The site on the Flowering Locus T-like protein from Triticinae poses a mixed chemical problem. A helical segment exposes acidic side chains, while the adjoining loops present aromatic rings, a proline and backbone groups available for hydrogen bonding. A binder has to cover both kinds of surface and compensate the polar groups that it shields from water.

Target sequence: MLRSRDPLIIGRIVGDVVDYFDASARLKVSYGNREITVGSELRPSQVANQPTVRITGRAGSLYTLVMVDPDVPGPSDPSEREYLHWFVTDIPEGGDVGHGTEVVAYEKPQPTAGIHRLAFVVFRQAAREAIYAPGWRSNFITRDMAECYNLGAPVAAAYFNCQREGSCGGRRWQG

The starting design is a helical minibinder of 69 residues: ELTREERKLRFLLRRVRALRANGRSAAEVIAYFRAAAEAEGEPSDEFGAVYAYLVRRLGRERLERLLRR

Modelled complex:
Amino acid sequence: MLRSRDPLIIGRIVGDVVDYFDASARLKVSYGNREITVGSELRPSQVANQPTVRITGRAGSLYTLVMVDPDVPGPSDPSEREYLHWFVTDIPEGGDVGHGTEVVAYEKPQPTAGIHRLAFVVFRQAAREAIYAPGWRSNFITRDMAECYNLGAPVAAAYFNCQREGSCGGRRWQG
Amino acid sequence: ELTREERKLRFLLRRVRALRANGRSAAEVIAYFRAAAEAEGEPSDEFGAVYAYLVRRLGRERLERLLRR
């Protein structure tokens, strides 16, 4: 029952981006003073700059974070699923994402059609392997990256919804 | 459990398949990988790094035969 109400399952992040996993770390993502609520909506202007991110888990561990959009260019025909927005490795447990190694720089979400999910997925690193940036951001496959670097199952994830700011096709919806 | 070599090969084969499905020839894809692997003493991106690793493990001729399939 509780698992069927999990925002990651309801929002289909489990399924579209990752397989089912048992979370073993806590992920805190904050834009400005606002910690995101999983599955809530944020405007593009609220997420224009990279967030602060902290991962609480196994002491002494390093973590890899990816931020992806599975709904590019739009959710009805996501031909570029997944679009890689951010990729950071070597994030120390309990420390800020800024202490990690930025493999792919943060690129702000700019949805042009429909409501997009912006997912953060966290893996615990086990091997000391250099991680290189992919050649481009489109058609990134989180599952393939995880297999390539032997990262195992995710240890945490979160997401928010985002759509074109001030679009005349949708009324401004409050909360 | 997959070995490191197996994981890297699977990763690269999937990428070749995707690029060829989008109209690239096998020769074009291999030329891109070689260029990315040989850039300035270290790979310019992940595909170059994986290609360089697999060349060391399998040899270029064997690797490229696999990629052309």
């Amino acid at each position: 029952m509780l698992r069927s109400r999990d925002p990651l399952i309801i929002g289909r992040i489990v399924g579209d981006v990752v397989d089912y996993f048992d979370a073993s770390a806590r992920l805190k993502v904050s834009y400005g003073n606002r910690e995101i609520t999983v599955g809530s909506e944020l405007r593009p202007s609220q997420v224009a700059n990279q967030p602060t991110v902290r991962i609480t888990g196994r002491a002494g561990s390093l973590y890899t974070l990816v931020m992806v959009d599975p709904d590019v260019p739009g959710p009805s025909d996501p031909s570029e699923r997944e679009y890689l927005h951010w990729f950071v490795t070597d994030i120390p447990e309990g420390g800020d994402v800024g202490h990690g190694t930025e493999v792919v720089a943060y690129e702000k979400p700019q949805p042009t059609a429909g409501i997009h999910r912006l997912a953060f997925v966290v893996f615990r690193q086990a091997a000391r392997e250099a991680i290189y940036a992919p050649g481009w951001r489109s058609n990134f496959i989180t599952r393939d990256m995880a297999e390539c670097y032997n990262l195992g199952a995710p240890v945490a994830a979160a997401y928010f919804n985002c759509q074109r700011e001030g679009s005349c096709g949708g009324r401004r919806w409050q909360g | 459990e997959l070995t490191r070599e197996e994981r890297k090969l699977r990763f690269l084969l999937r990428r070749v398949r995707a690029l060829r499905a989008n109209g690239r020839s096998a020769a074009e894809v291999i030329a891109y990988f070689r260029a990315a692997a040989e850039a300035e003493g270290e790979p310019s991106d992940e595909f170059g790094a994986v290609y360089a690793y697999l060349v060391r493990r399998l040899g270029r001729e064997r690797l490229e035969r696999l990629l052309r399939r």

All structures, and all judgments of whether a substitution strengthens, weakens or preserves binding, are computed rather than measured. Each variant is made from, and compared with, the working design, meaning the best design up to that point. Substitutions are always in the binder.

## Variant 1: Arg14Ala and Val50Leu

Once Arg14Ala and Val50Leu are introduced, the design is predicted to bind far more weakly. Arg14, in the binder's first helix, forms salt bridges with target Asp144 and Glu147, whereas Val50, in the third helix, only grazes target Cys148. The variant cannot be placed reliably on the target. Loss of the charge pairing is a plausible cause, although the larger leucine may also contribute. Neither substitution is kept.

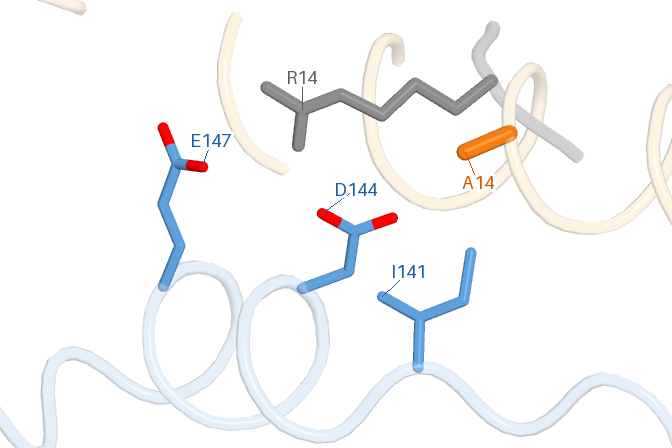
Arg14Ala is shown with target Ile141, Asp144 and Glu147, with the old side chain in gray, the new one in orange and target residues in blue. Each close-up shows one of several predicted models, with close polar atoms joined by dashes; the description keeps to bonds found in a majority of the models.

## Variant 2: Tyr32Phe

The Tyr32Phe variant is computed to be a much weaker binder than the working design. Tyr32, in the second helix, rests against target Trp136, but phenylalanine holds no stable contact and the binder shifts. Binder Arg7 leaves target Glu147 and Asn150 and replaces binder Arg4 in pairing with target Glu129, while binder Lys8 and Phe11 gain contacts with target Tyr132 and Pro134, respectively. Only a hydroxyl is removed, which suggests that this group helps position the ring. Tyr32 stays.

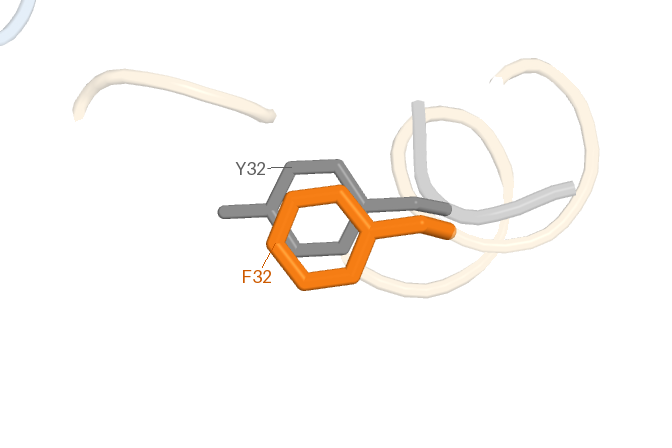
Tyr32Phe is shown with the old binder laid onto the new pose and no target residue close enough to be drawn.

## Variant 3: Lys8Thr

In the prediction, the Lys8Thr variant looks like a far worse binder than the working design. From the first helix, Lys8 forms a salt bridge with target Glu129, lies against target Cys148 and hydrogen-bonds to its backbone. With threonine, no dependable binding arrangement emerges. This short, neutral side chain probably lacks the reach and charge to connect those parts of the target, and Lys8 is retained.

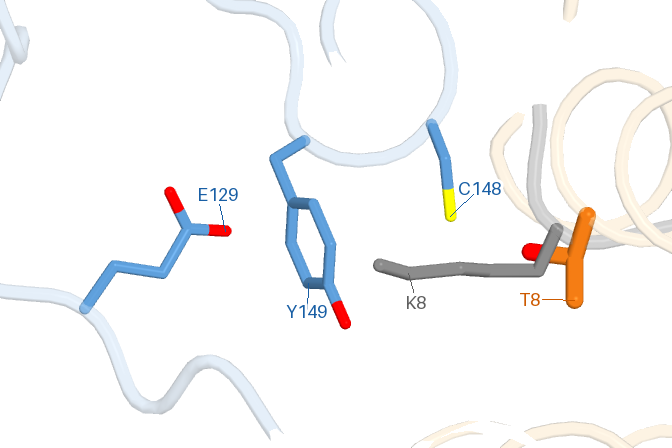
Lys8Thr is shown with target Glu129, Cys148 and Tyr149.

## Variant 4: Asp45Asn

If Asp45Asn is introduced, the predicted verdict for binding is improvement. This residue, in the loop before the third helix, sits against target Gly135 both before and after the substitution, so the contacts do not explain the gain. One possibility is that an amide preserves the fit while removing a negative charge facing an acidic site. Asn45 enters the working design.

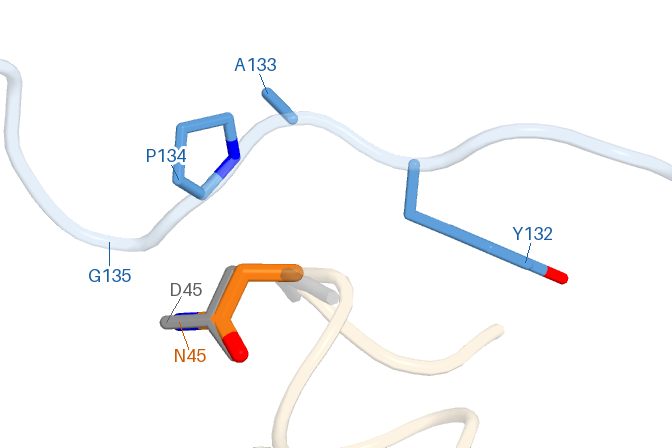
Asp45Asn is shown with target Tyr132, Ala133, Pro134 and Gly135.

## Variant 5: Arg7Ile and Tyr32Glu

Once Arg7Ile and Tyr32Glu are introduced, modelled binding becomes far weaker. Arg7 in the first helix lies along target Glu147 and Asn150, and binder Tyr32 meets target Trp136. The variant's placement is uncertain. It loses a positive charge beside an acid and exchanges an aromatic partner of tryptophan for a carboxylate, and either could be costly. Both substitutions are dropped.

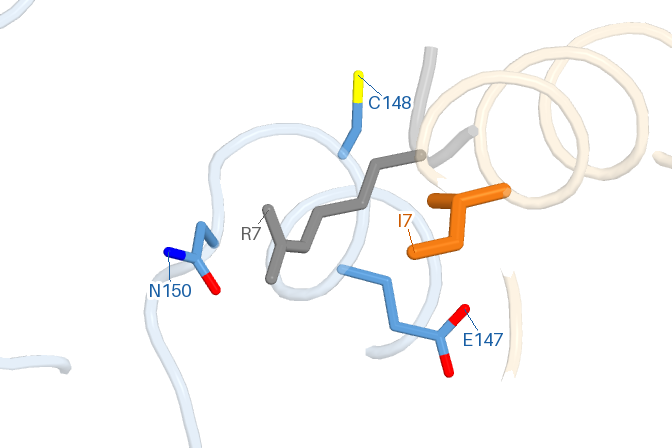
Arg7Ile is shown with target Glu147, Cys148 and Asn150.

## Variant 6: Asn22Gln and Ala52Arg

The variant with Asn22Gln and Ala52Arg is predicted to be a stronger binder than the working design. Asn22 in the first helix has no consistent partner, whereas glutamine, longer by a methylene, hydrogen-bonds to target Asn139. Position 52 in the third helix makes no lasting target contact as either alanine or arginine. The new hydrogen bond is the visible explanation, but added positive charge could also help, and the effects are not separated. Both substitutions are carried forward.

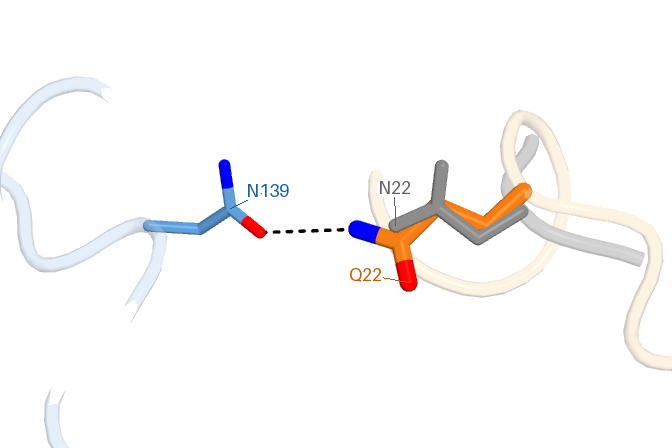
Asn22Gln is shown with target Asn139.

## Variant 7: Glu42Ser

The Glu42Ser variant looks about equal to the working design in computed binding. Glu42, in a binder loop, hydrogen-bonds to target Tyr132, and the shorter serine loses that contact. The bond therefore appears to contribute little, or its loss is offset by removal of a negative charge. The working design keeps Glu42.

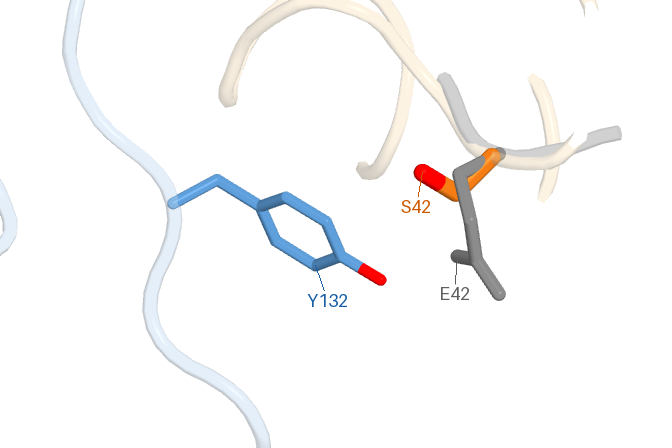
Glu42Ser is shown with target Tyr132.

## Variant 8: Arg7Phe and Arg14Tyr

If Arg7Phe and Arg14Tyr are introduced, the expected result is severely impaired binding. Binder Arg7 hydrogen-bonds to the backbone of target Glu147 and touches target Asn150, while binder Arg14 pairs with target Asp144 and Glu147. The variant has no well-defined position on the target. Aromatic rings supply bulk without positive charge, which probably suits this acidic helix poorly, though neither substitution can be blamed individually. Both arginines stay.

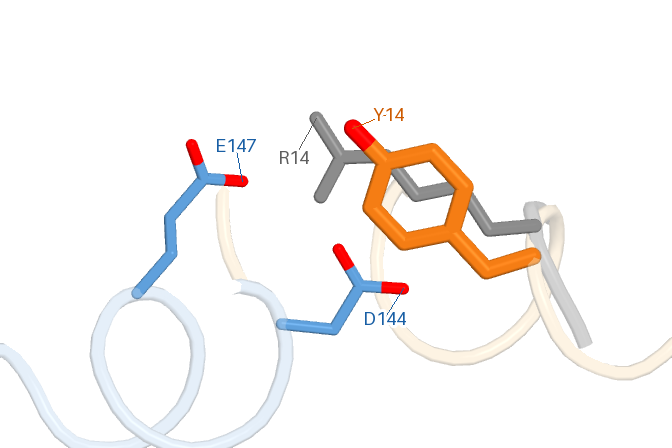
Arg14Tyr is shown with target Asp144 and Glu147, with the variant laid onto the earlier design's pose.

## Variant 9: Leu19Asn

Once Leu19Asn is introduced, the design becomes a much weaker binder in the prediction. Leu19, in the first helix, presses against target Trp136, whereas asparagine maintains no target contact. A small polar amide is presumably a poor replacement for a hydrocarbon surface beside the indole ring. Leu19 is retained.

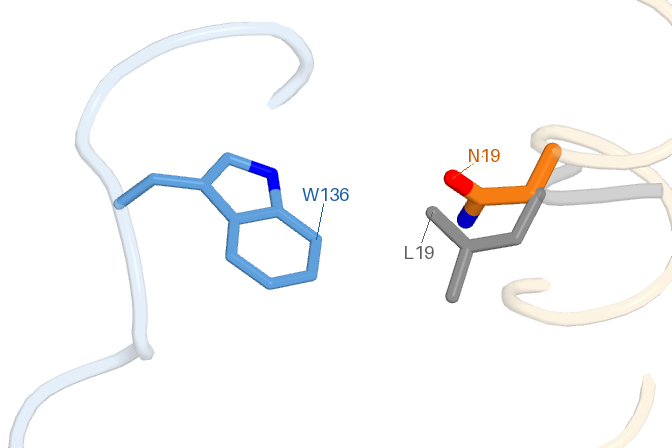
Leu19Asn is shown with target Trp136.

## Variant 10: Leu2Lys

The Leu2Lys variant is modelled as a far weaker binder than the working design. Leu2, just ahead of the first helix, leans on target Glu147. Lysine could in principle pair with that acid, yet it finds no stable partner. Leucine may be covering the nonpolar part of the glutamate, a role that a flexible, well-hydrated lysine fills poorly. The substitution is not kept.

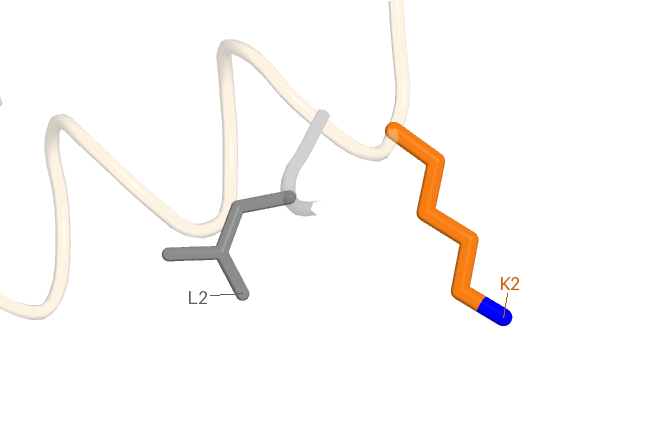
Leu2Lys is shown with the old binder laid onto the new pose and no target residue near enough to be drawn.

## Variant 11: Arg10Ile and Phe11Arg

The variant with Arg10Ile and Phe11Arg looks, by computation, like a much worse binder than the working design. In the first helix, Arg10 forms a salt bridge with target Glu147, and Phe11 covers target Asp144 and Cys148. No reliable complex is obtained for the variant. Net charge is unchanged, which suggests that the placement of charged and nonpolar groups matters, although their separate contributions are unknown. Arg10 and Phe11 remain.

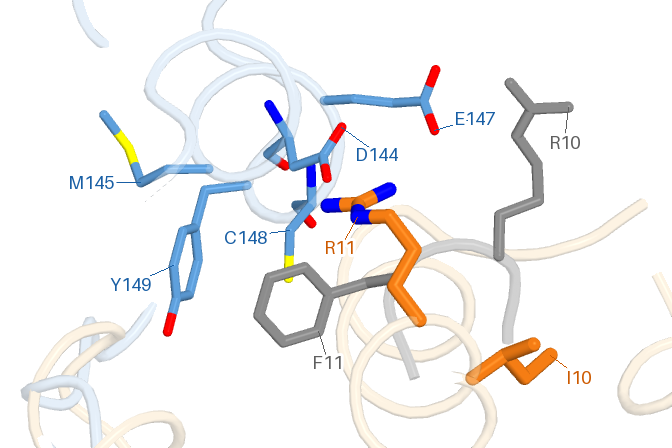
Phe11Arg and Arg10Ile are shown with target Asp144, Met145, Glu147, Cys148 and Tyr149, with the variant laid onto the earlier design's pose.

## Variant 12: Lys8Trp and Asn45His

If Lys8Trp and Asn45His are introduced, the computed verdict is a large impairment of binding. Binder Trp8 still touches target Cys148 but lacks the lysine's hydrogen bond to that backbone and its salt bridge with target Glu129. Binder His45 stays against target Gly135. Elsewhere, binder Arg7 gains a hydrogen bond to the backbone of target Cys148, while binder Glu42 and Pro43 lose target Tyr132. Loss of the lysine's polar contacts would agree with the Lys8Thr result, but histidine may share responsibility. Neither substitution is adopted.

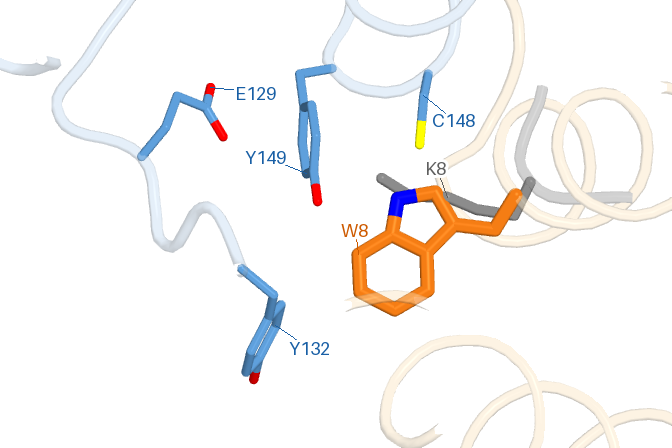
Lys8Trp is shown with target Glu129, Tyr132, Cys148 and Tyr149.

## Variant 13: Arg15His and Glu46Val

Once Arg15His and Glu46Val are introduced, predicted binding falls sharply. Arg15 in the first helix hydrogen-bonds to the backbone of target Asn139, whereas histidine only brushes target Asp144. In the third helix, Val46 preserves the glutamate's contacts with target Tyr132, Ala133 and Pro134, including the main-chain hydrogen bond to Ala133, and adds target Tyr149. However, binder Gln22 loses target Asn139, and binder Asn45 and Phe47 lose target Gly135. The pattern points toward loss of the arginine's reach, without excluding an effect of valine on the nearby loop. Both substitutions are discarded.

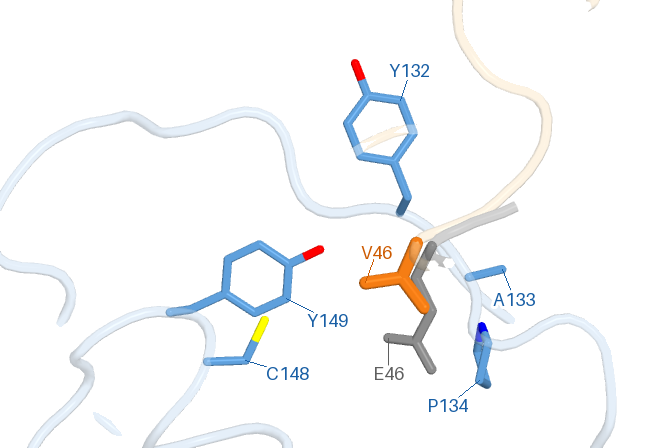
Glu46Val is shown with target Tyr132, Ala133, Pro134, Cys148 and Tyr149.

## Variant 14: Arg4Ile and Phe11Ile

The variant with Arg4Ile and Phe11Ile is expected to bind far more weakly than the working design. Arg4, early in the first helix, pairs with target Glu129, and binder Phe11 lies over target Asp144 and Cys148. The variant's position is too uncertain to assign contacts. Isoleucine offers neither a charge nor a flat ring, and either loss might account for the result. The working design is unchanged.

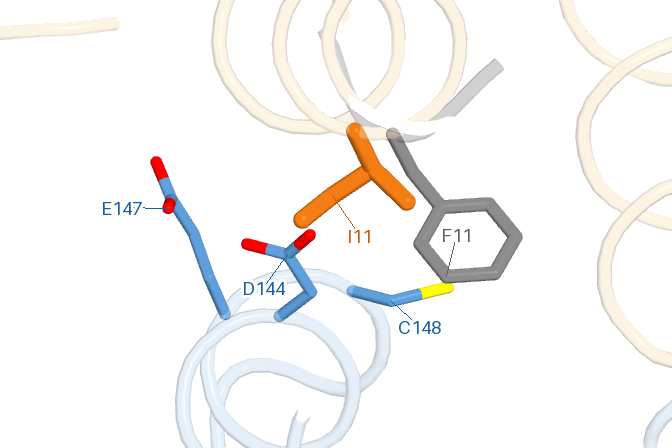
Phe11Ile is shown with target Asp144, Glu147 and Cys148.

## Variant 15: Pro43Asp

As modelled, the Pro43Asp variant looks like a far worse binder than the working design. Pro43, in the loop before the third helix, rests on target Tyr132. Aspartate does not hold this contact, and neighboring Glu42 loses its hydrogen bond to the same tyrosine. Since Glu42Ser gives up that bond at little cost, the likelier causes are loss of proline's nonpolar surface and rigidity, or the added negative charge. Pro43 stays.

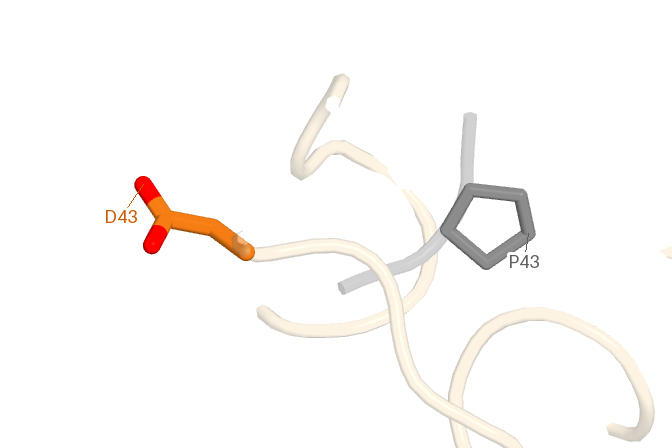
Pro43Asp is shown with the old binder laid onto the new pose and no target residue close enough to be drawn.

## Variant 16: Asn45Gly

If Asn45Gly is introduced, binding is predicted to be greatly impaired. Binder Asn45 sits against target Gly135, whereas glycine only skims target Tyr132 and Ala133. Binder Phe47 also loses target Gly135, and binder Glu42 loses its bond to target Tyr132. Neutrality alone is evidently insufficient here, and a side chain probably helps by supplying surface and limiting loop flexibility. Asn45 is retained.

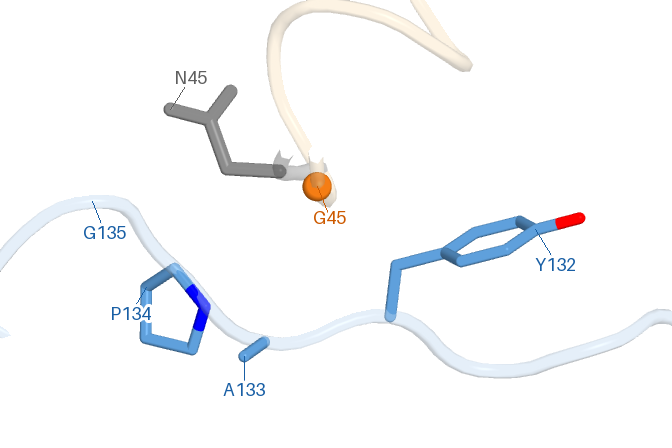
Asn45Gly is shown with target Tyr132, Ala133, Pro134 and Gly135.

## The final design and the site's preferences

The best design overall is variant 6, which carries Asp45Asn, Asn22Gln and Ala52Arg. It is predicted to bind far better than the starting design, and its interface is modelled with confidence.

Final sequence: ELTREERKLRFLLRRVRALRAQGRSAAEVIAYFRAAAEAEGEPSNEFGAVYRYLVRRLGRERLERLLRR

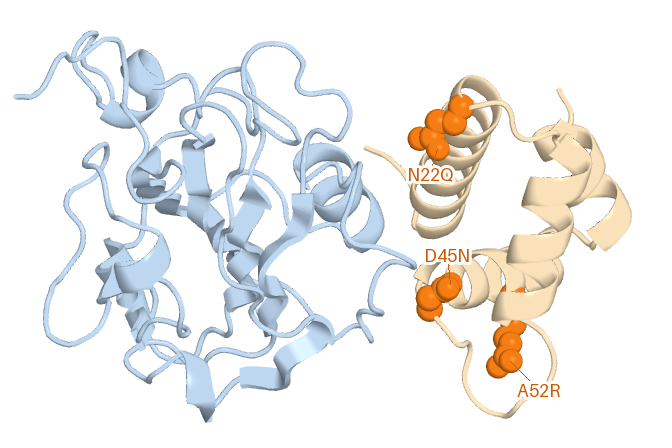
The whole final complex is shown with the target in pale blue, the binder in pale orange and the side chains that differ from the start as orange spheres.

Opposite the target's acids, the predictions favor long, positively charged side chains on the binder's first helix: Arg4 and Lys8 toward target Glu129, and Arg7, Arg10 and Arg14 toward the helix bearing target Asp144 and Glu147. Binder Leu2 and Phe11 supply nonpolar contact alongside them. The evidence is most direct for Lys8 and Leu2, since the others are changed only in pairs.

Along the target's loop, the predictions favor binder Leu19 and Tyr32 against target Trp136, where the untested binder Phe47 also sits, and binder Pro43 against target Tyr132. They prefer asparagine at binder position 45 to aspartate or glycine. Long hydrogen-bonding side chains at binder positions 15 and 22 appear to suit target Asn139, although that support also comes from paired substitutions. Binder position 46 hydrogen-bonds through its backbone, and position 42 tolerates serine.

The predictions disfavor stripping positive charge from the first helix, placing polar or acidic residues where leucine or proline meets a target ring, and removing the hydroxyl of binder Tyr32. They also argue against giving up an existing nonpolar contact merely to put another positive charge near an acid.